Designing a minibinder against a DUF6978 family protein

The chemical problem at this site is to cover a hydrophobic surface, built from helices, strands and loops, while accommodating the lysines and acidic residues that border it. Burying nonpolar side chains is generally favorable, but taking water away from a charge is costly unless a partner replaces it. The target is a DUF6978 family protein from Lactobacillaceae, possibly a single domain of it.

Target sequence: MEKKLDLNNLNEKDVSYLINTLKYPSQEFKVEDIFNTLTTLNLYRVKKDAIVLGVIDDIEYVLHVSVSKYFDIEKRYSIHLRFKDNNEHLIRVDVGSGHHNPNGYPDCSHIDHIHIYNPDIEPHDAIAYPLSNYLDQFPNVSIIIKAFEEFLVYTNIEMGGEKNERAGNETKLS

The binder has 75 residues, with an N-terminal tail and two helices that both reach the target.

Starting sequence: HHHHDDDDDDDHDDDDEARRFHSSDHLQSIVEELQRRIRALLRRYRGGGGFTSRERARLFAYLILYIILAQLLQQ

Predicted complex (target, then binder):
């Protein structure tokens, strides 16, 4: 992929490509280090946002989770992937909140919903659609852990651990 | 106007009364569940089989979410 995308002026084909293209976190995660990570905590220098990188296009994203500190966090949360360079949201899933769409769009004022970068509207995340239209992708949003897994699958964010397999045969997955 | 709080009818209702109850107990519970899931995967890894692609995806998701939520506990 050699074309340069203007993140302020994506079309529908660009948006679909960006949702589906393979992405890796910019931080390296080694299996061996994860065990130590669980015991020392402060894991320490890691922000509540993760930087994610498109493998083919080198576009940088911010993966963000927002939870309520006043509600049961599984009743109200948000997960989004936004472009690091201009902070435009590519995709955002909102559970437990509402959204007021303009006339002509679905009523999302009291339901879980999803925003996808809309080339025809500014701001590009102004329009939401019922999350119930995406049950194949997000069947389990009542459980934040599962919803987050489903979000990573939908946006094609992977760990990239195959490069570390060269460290030893017994760690090779295939 | 960020859309994670699209209509103002969410987080702000909680501020006064819910703060004292403190969602951190539930947050702590989720963080502990993530730790258990990560440890279970690591135990299988040490059992010699390596990870399938599905297990790697789960480990990654659990780790990232754990890191994000654990930092919120420290606030």
């Amino acid at each position: 992929m050699e074309k340069k995308l203007d993140l302020n002026n994506l079309n529908e084909k660009d948006v679909s490509y960006l949702i589906n293209t393979l992405k890796y976190p910019s931080q390296e995660f080694k299996v061996e280090d994860i065990f130590n990570t669980l015991t020392t905590l402060n894991l320490y220098r890691v922000k509540k946002d993760a930087i994610v990188l498109g493998v083919i296009d080198d576009i940088e994203y911010v993966l963000h989770v927002s939870v309520s500190k006043y509600f049961d966090i599984e009743k109200r949360y948000s997960i989004h992937l936004r472009f690091k360079d201009n902070n435009e949201h590519l995709i955002r899933v909102d559970v437990g909140s509402g959204h007021h769409n303009p006339n002509g769009y679905p009523d999302c004022s009291h339901i879980d919903h999803i925003h996808i970068y809309n080339p025809d509207i500014e701001p590009h995340d102004a329009i939401a659609y019922p999350l119930s239209n995406y049950l194949d992708q997000f069947p389990n949003v009542s459980i934040i852990i599962k919803a987050f897994e489903e979000f990573l699958v939908y946006t094609n964010i992977e760990m990239g651990g195959e490069k570390n397999e060269r460290a030893g045969n017994e760690t090779k997955l295939s | 106007h960020h859309h994670h709080d699209d209509d103002d009818d969410d987080d702000h209702d909680d501020d006064d009364e819910a703060r004292r109850f403190h969602s951190s107990d539930h947050l702590q519970s989720i963080v502990e569940e993530l730790q258990r899931r990560i440890r279970a995967l690591l135990r299988r890894y040490r059992g010699g089989g390596g990870f399938t692609s599905r297990e790697r995806a789960r480990l990654f998701a659990y780790l990232i979410l754990y890191i994000i939520l654990a930092q919120l506990l420290q606030q």

All structures and effects on binding here are computed, not measured, and reflect how a structure prediction model judges the interface. Each mutant is made from the working design, the best so far, and is compared with it. Swaps always name binder residues.

1. Q: What does D15T + I30P do to the starting design? A: It is strongly disfavored by the calculation. Binder D15, in the tail, has no lasting contact, whereas I30 in the first helix rests against target I73, E74 and I145. The mutant cannot be placed reliably on the target. Proline lacks the backbone hydrogen bond donor that a helix needs, so I30P is the likelier cause, though the swaps are not tested apart.

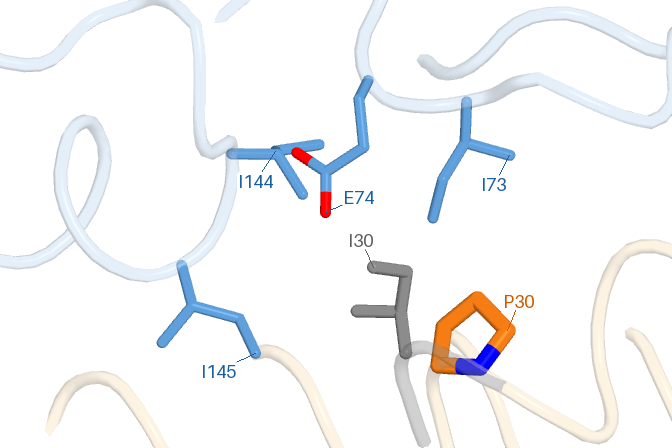
I30P is shown with target I73, E74, I144 and I145, with the old side chain in gray, the new one in orange and target residues in blue. These views use one predicted model apiece and draw its polar contacts as dashes; the description keeps to bonds found in a majority of the models.

2. Q: How does E33K + L42A, in the first helix, fare? A: It underperforms in silico. Binder E33 only grazes target I145, and lysine makes fuller contact there. Binder L42 covers target I34 and F35, while alanine reaches only F35. Lost hydrophobic cover is a plausible cost, but the charge reversal may also contribute.

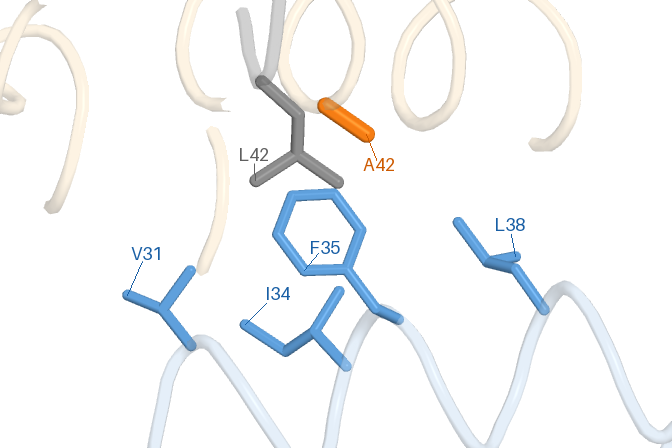
L42A is shown beside target V31, I34, F35 and L38.

3. Q: What about S23Q + L65W, one swap in each helix? A: The calculation strongly disfavors it. Binder S23 hydrogen bonds to the backbone of target K69, and binder L65 sits among target V65, I145 and F148. With the swaps, no dependable arrangement of the complex emerges. Tryptophan may be too large for a space that suits leucine, although S23Q cannot be cleared.

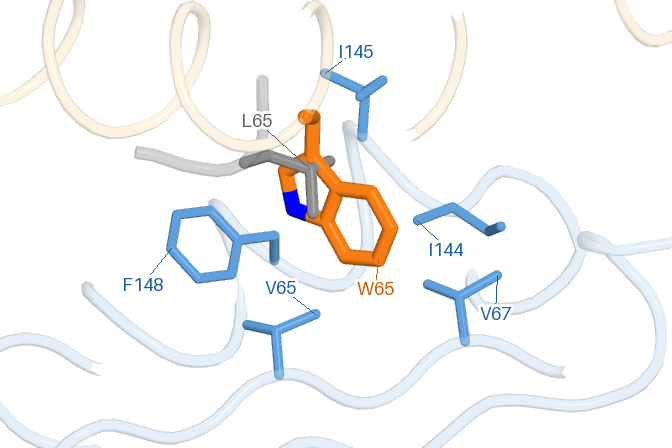
L65W is shown among target V65, V67, I144, I145 and F148.

4. Q: What follows from H2D + I64F? A: This mutant outperforms the start by a wide margin in silico and becomes the working design. Tail position 2 makes no stable contact in either form. In the second helix, I64 touches target F29 and F148, whereas phenylalanine gives up F29 and meets target K48, D49, A50, L63, V65 and F148. The binder also resettles: its E33 meets target I145, its R37 forms a salt bridge with target E149, and its S53 hydrogen bonds to target E158. The ring probably fills a recess that isoleucine cannot, though its effect is not isolated from H2D.

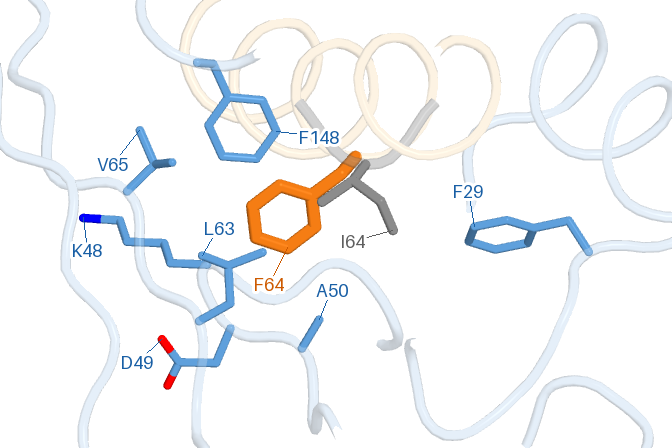
I64F is shown with target F29, K48, D49, A50, L63, V65 and F148.

5. Q: How does H26R + A61V compare with this working design? A: It is disfavored by the calculation. Binder H26, in the first helix, hydrogen bonds to target D72 and E74, while arginine pairs only with D72. In the second helix, A61 touches target F148, and valine adds target E149 and L152. Meanwhile binder I30 and E33 lose target I145, and binder R37 loses its salt bridge. One or both larger side chains may be nudging the first helix away.

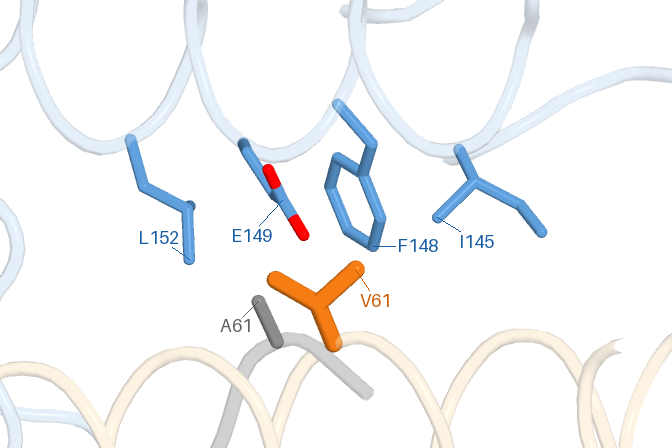
A61V is shown against target I145, F148, E149 and L152.

6. Q: Where does A18E + H26S, in the first helix, land? A: It comes out about level in silico and is not kept. Binder position 18 has no regular partner before or after. Serine at 26 loses histidine's hydrogen bonds to target D72 and E74, and the binder repositions. Those bonds seem to add little, perhaps because water serves these carboxylates about as well.

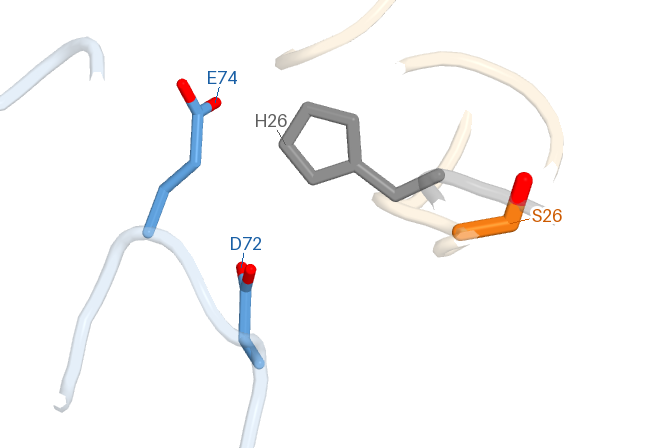
H26S is shown near target D72 and E74.

7. Q: What does Q71H + Q74A do at the end of the second helix? A: The calculation is essentially indifferent. Binder Q71 lies against target L43 and V46, while histidine instead touches and hydrogen bonds to target K48. Alanine at 74 drops a faint contact with target L43. This looks like an even trade at the rim.

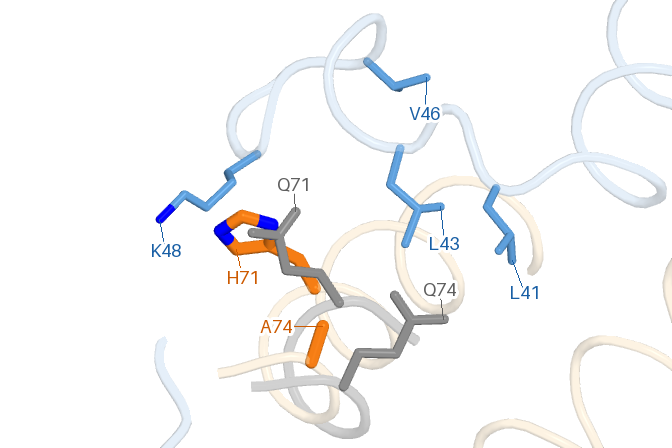
Q71H + Q74A is shown with target L41, L43, V46 and K48.

8. Q: What happens with L34F + Y62W? A: It underperforms badly in silico. Binder L34 and Y62 converge on target I145 from different helices, and the tyrosine also hydrogen bonds to target E149. The mutant has no trustworthy placement. Enlarging both residues probably crowds I145, and the tyrosine hydroxyl is lost too, but the blame cannot be divided.

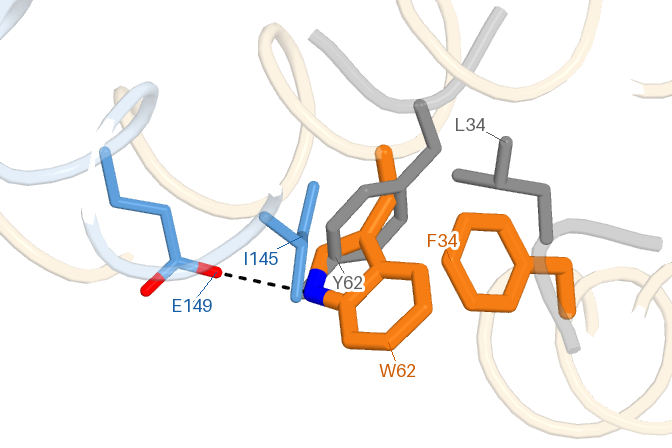
L34F + Y62W is shown around target I145 and E149.

9. Q: And L34V + I67W? A: This pair is strongly disfavored by the calculation. Binder L34 contacts target I145, and I67 in the second helix contacts target V46. After the swaps, the docking is too uncertain to read. Valine is shorter than leucine and less suited to helices, while tryptophan may not fit beside V46. Both mutants that alter L34 fare poorly, yet each also adds a tryptophan, so the need for leucine remains unproven.

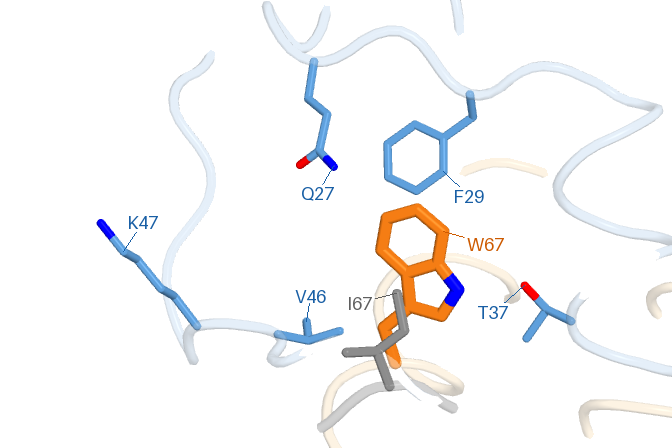
I67W is shown with target Q27, F29, T37, V46 and K47.

10. Q: How does the C-terminal pair L72Q + Q75G do? A: In silico, it underperforms the working design. Binder L72 leans on target V67 and K69, and glutamine replaces this with a hydrogen bond to the backbone of target S68. Glycine at 75 loses a slight touch on target K69. Binder L69 gains target V67, and binder Q71 bonds to the backbone of target V46. These gains may not repay the lost leucine contacts, or glycine may fray the helix end.

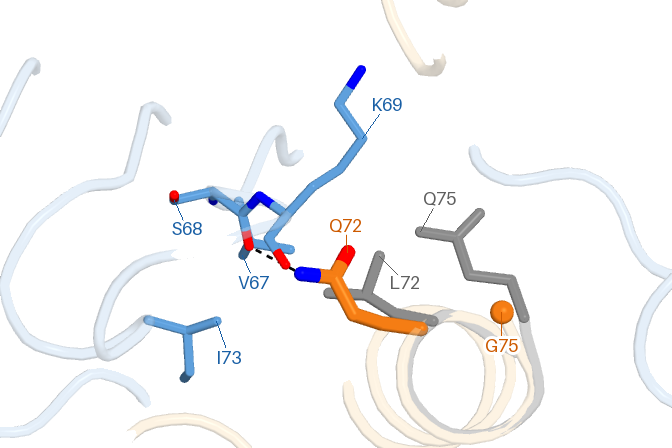
L72Q + Q75G is shown beside target V67, S68, K69 and I73.

11. Q: What is the effect of L63F + Q71V, in the second helix? A: It is roughly neutral in the calculation. Binder L63 contacts target F29 and I34, and phenylalanine extends this to target T37. Valine at 71 keeps glutamine's neighbors, target L43 and V46. The binder moves, however, and its F64 loses target V65, so gain and loss may cancel.

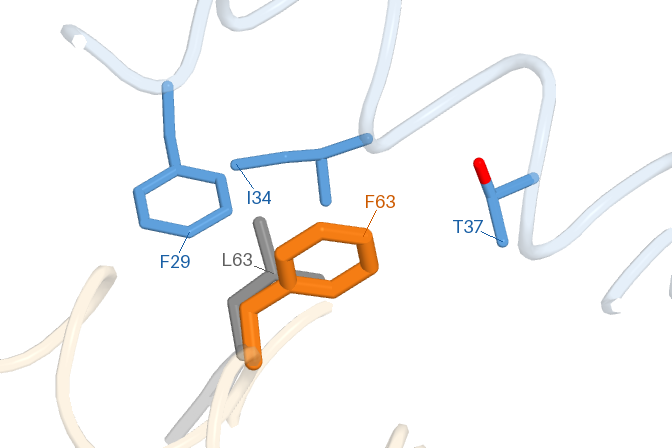
L63F is shown with target F29, I34 and T37.

12. Q: How does Q35L + F60H turn out? A: It about matches the working design in silico. Position 35 in the first helix just brushes target L38 either way. In the second helix, F60 contacts target P25, F29, L63, L152 and M159. Histidine loses L63 and L152 from that set but hydrogen bonds to the M159 backbone. As the binder adjusts, the contacts its E33, R37 and S53 gained in mutant 4 disappear, while its R56 and L59 engage target F29 and its R56 meets target G160. The new contacts may offset the lost ones.

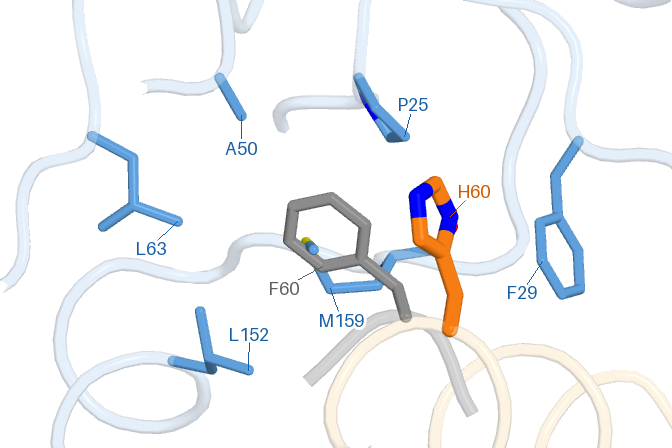
F60H is shown among target P25, F29, A50, L63, L152 and M159.

13. Q: What comes of L42R + Y45A, late in the first helix? A: The calculation disfavors it. Binder L42 and Y45 cover target I34 and V31 respectively. Arginine merely skims target V31 and L173, and alanine holds no contact. The binder slips, and despite some new contacts, its I38, L59 and L65 lose target L38, I34 and V65 respectively. As in mutant 2, uncovering this hydrophobic target helix appears costly, though neither mutant isolates L42.

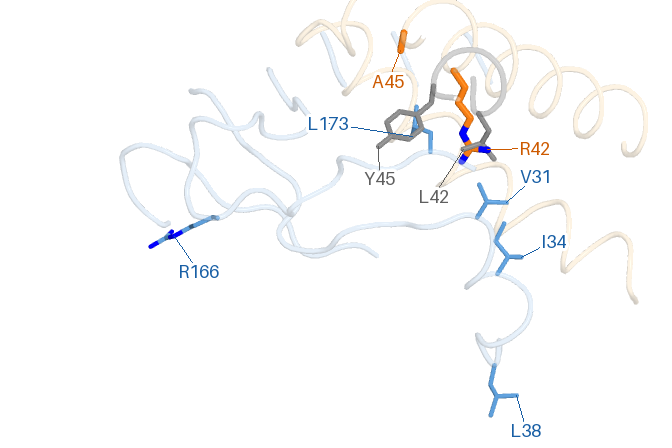
L42R + Y45A is shown with target V31, I34, L38, R166 and L173.

14. Q: What about A57V + I67Q, in the second helix? A: It is favored by the calculation and becomes the working design. Binder A57 scarcely reaches target L152, I157, E158 and M159, whereas valine settles against L152 and E158. Glutamine at 67 keeps the contact with target V46, and binder F60 adds target A50. Valine plausibly fills a small gap, and glutamine may suit a partly exposed position. Either or both could account for the gain.

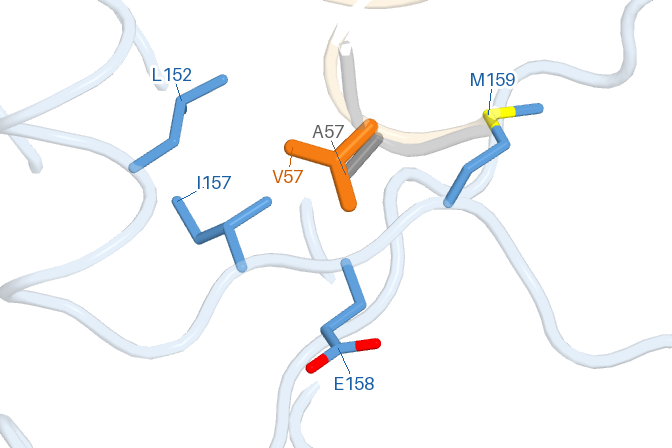
A57V is shown beside target L152, I157, E158 and M159.

15. Q: How does H4E + H26S fare on this background? A: The calculation sees little difference, and the working design stands. Tail position 4 has no persistent partner in either form. Serine at 26 keeps a hydrogen bond to target D72 but loses target E74. The binder reseats, bringing its S53 and V57 to target M159 and its L72 to target S68, which may compensate.

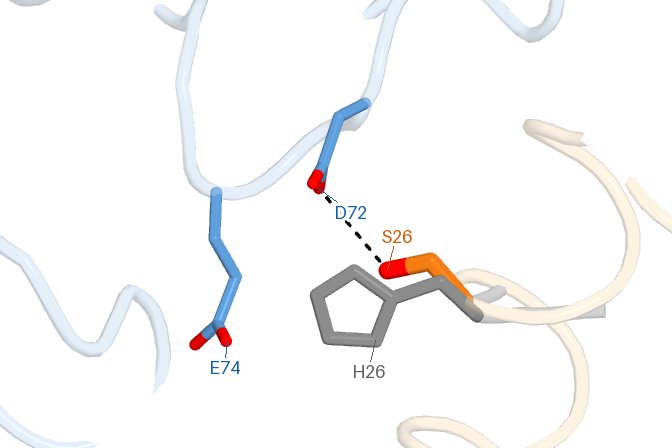
H26S is shown with target D72 and E74.

16. Q: And if the pair is H3E + H26S? A: It is again a near tie in silico. Neither residue at tail position 3 engages the target, and serine at 26 bonds only to target D72. The binder's placement changes, and its L27 loses target I73. Together with mutants 6 and 15, this suggests that histidine's bond to target E74 is dispensable.

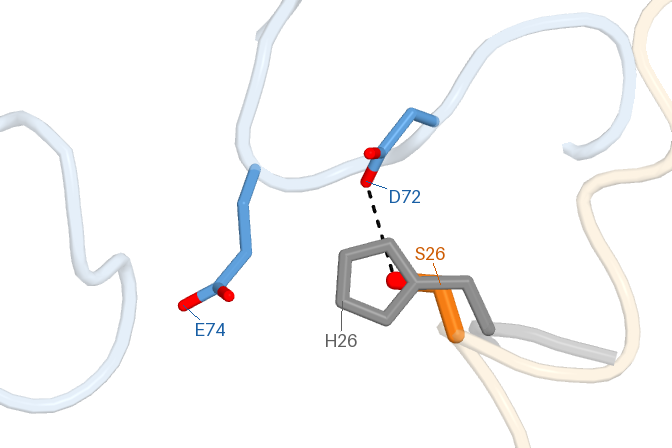
H26S is shown next to target D72 and E74.

17. Q: What does F60G + L63F do? A: It performs about the same in silico and is not kept. Glycine gives up the ring's broad contact with target P25, F29, A50, L63, L152 and M159, and only grazes that region. Phenylalanine at 63 keeps target I34 and trades target F29 for T37. Binder R56 leaves target M159 for target G160 and the F29 backbone, and binder I30 gains target I144. Binder R37 loses its salt bridge, and binder L42 loses target I34. The contacts do not explain why so large a deletion is tolerated.

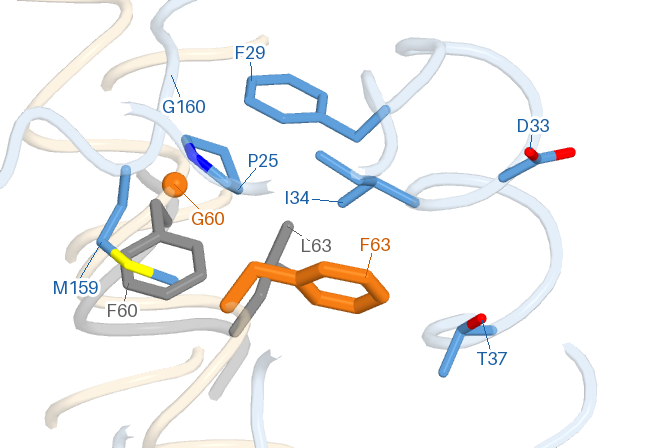
F60G + L63F is shown with target P25, F29, D33, I34, T37, M159 and G160.

The best design overall is mutant 14, which carries H2D + A57V + I64F + I67Q. It far outperforms the start in silico, and its interface is predicted with confidence.

Final sequence: HDHHDDDDDDDHDDDDEARRFHSSDHLQSIVEELQRRIRALLRRYRGGGGFTSRERVRLFAYLFLYQILAQLLQQ

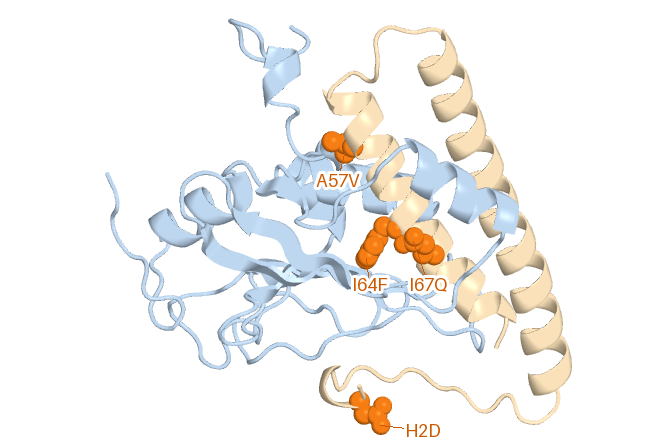
The whole final complex is shown with the target in pale blue, the binder in pale orange and the side chains that differ from the start as orange spheres.

What, then, does this target want from a binder? The predictions favor a hydrophobic face on the second helix, with side chains sized to fit. The preferred design puts an aromatic ring at binder position 64, against target A50, L63, V65 and F148, with leucine at 65, alanine at 61 and valine at 57. Binder I30, L34 and Y62 surround target I145, binder L42 and Y45 cover target I34 and V31, and binder L72 meets target V67. Binder R37 and R58 supply positive charge for target E149. Because the swaps come in pairs, these individual preferences are inferences.

The calculation tolerates serine at binder position 26, glutamine at 67, acidic swaps early in the tail, and the changes tried at 60, 63 and 71, so a residue with many contacts is not necessarily essential. The predictions argue against proline within the first helix, tryptophan at 62, 65 or 67, and small or polar replacements for the hydrophobic residues at 42, 45 and 72, at least in the pairings tried.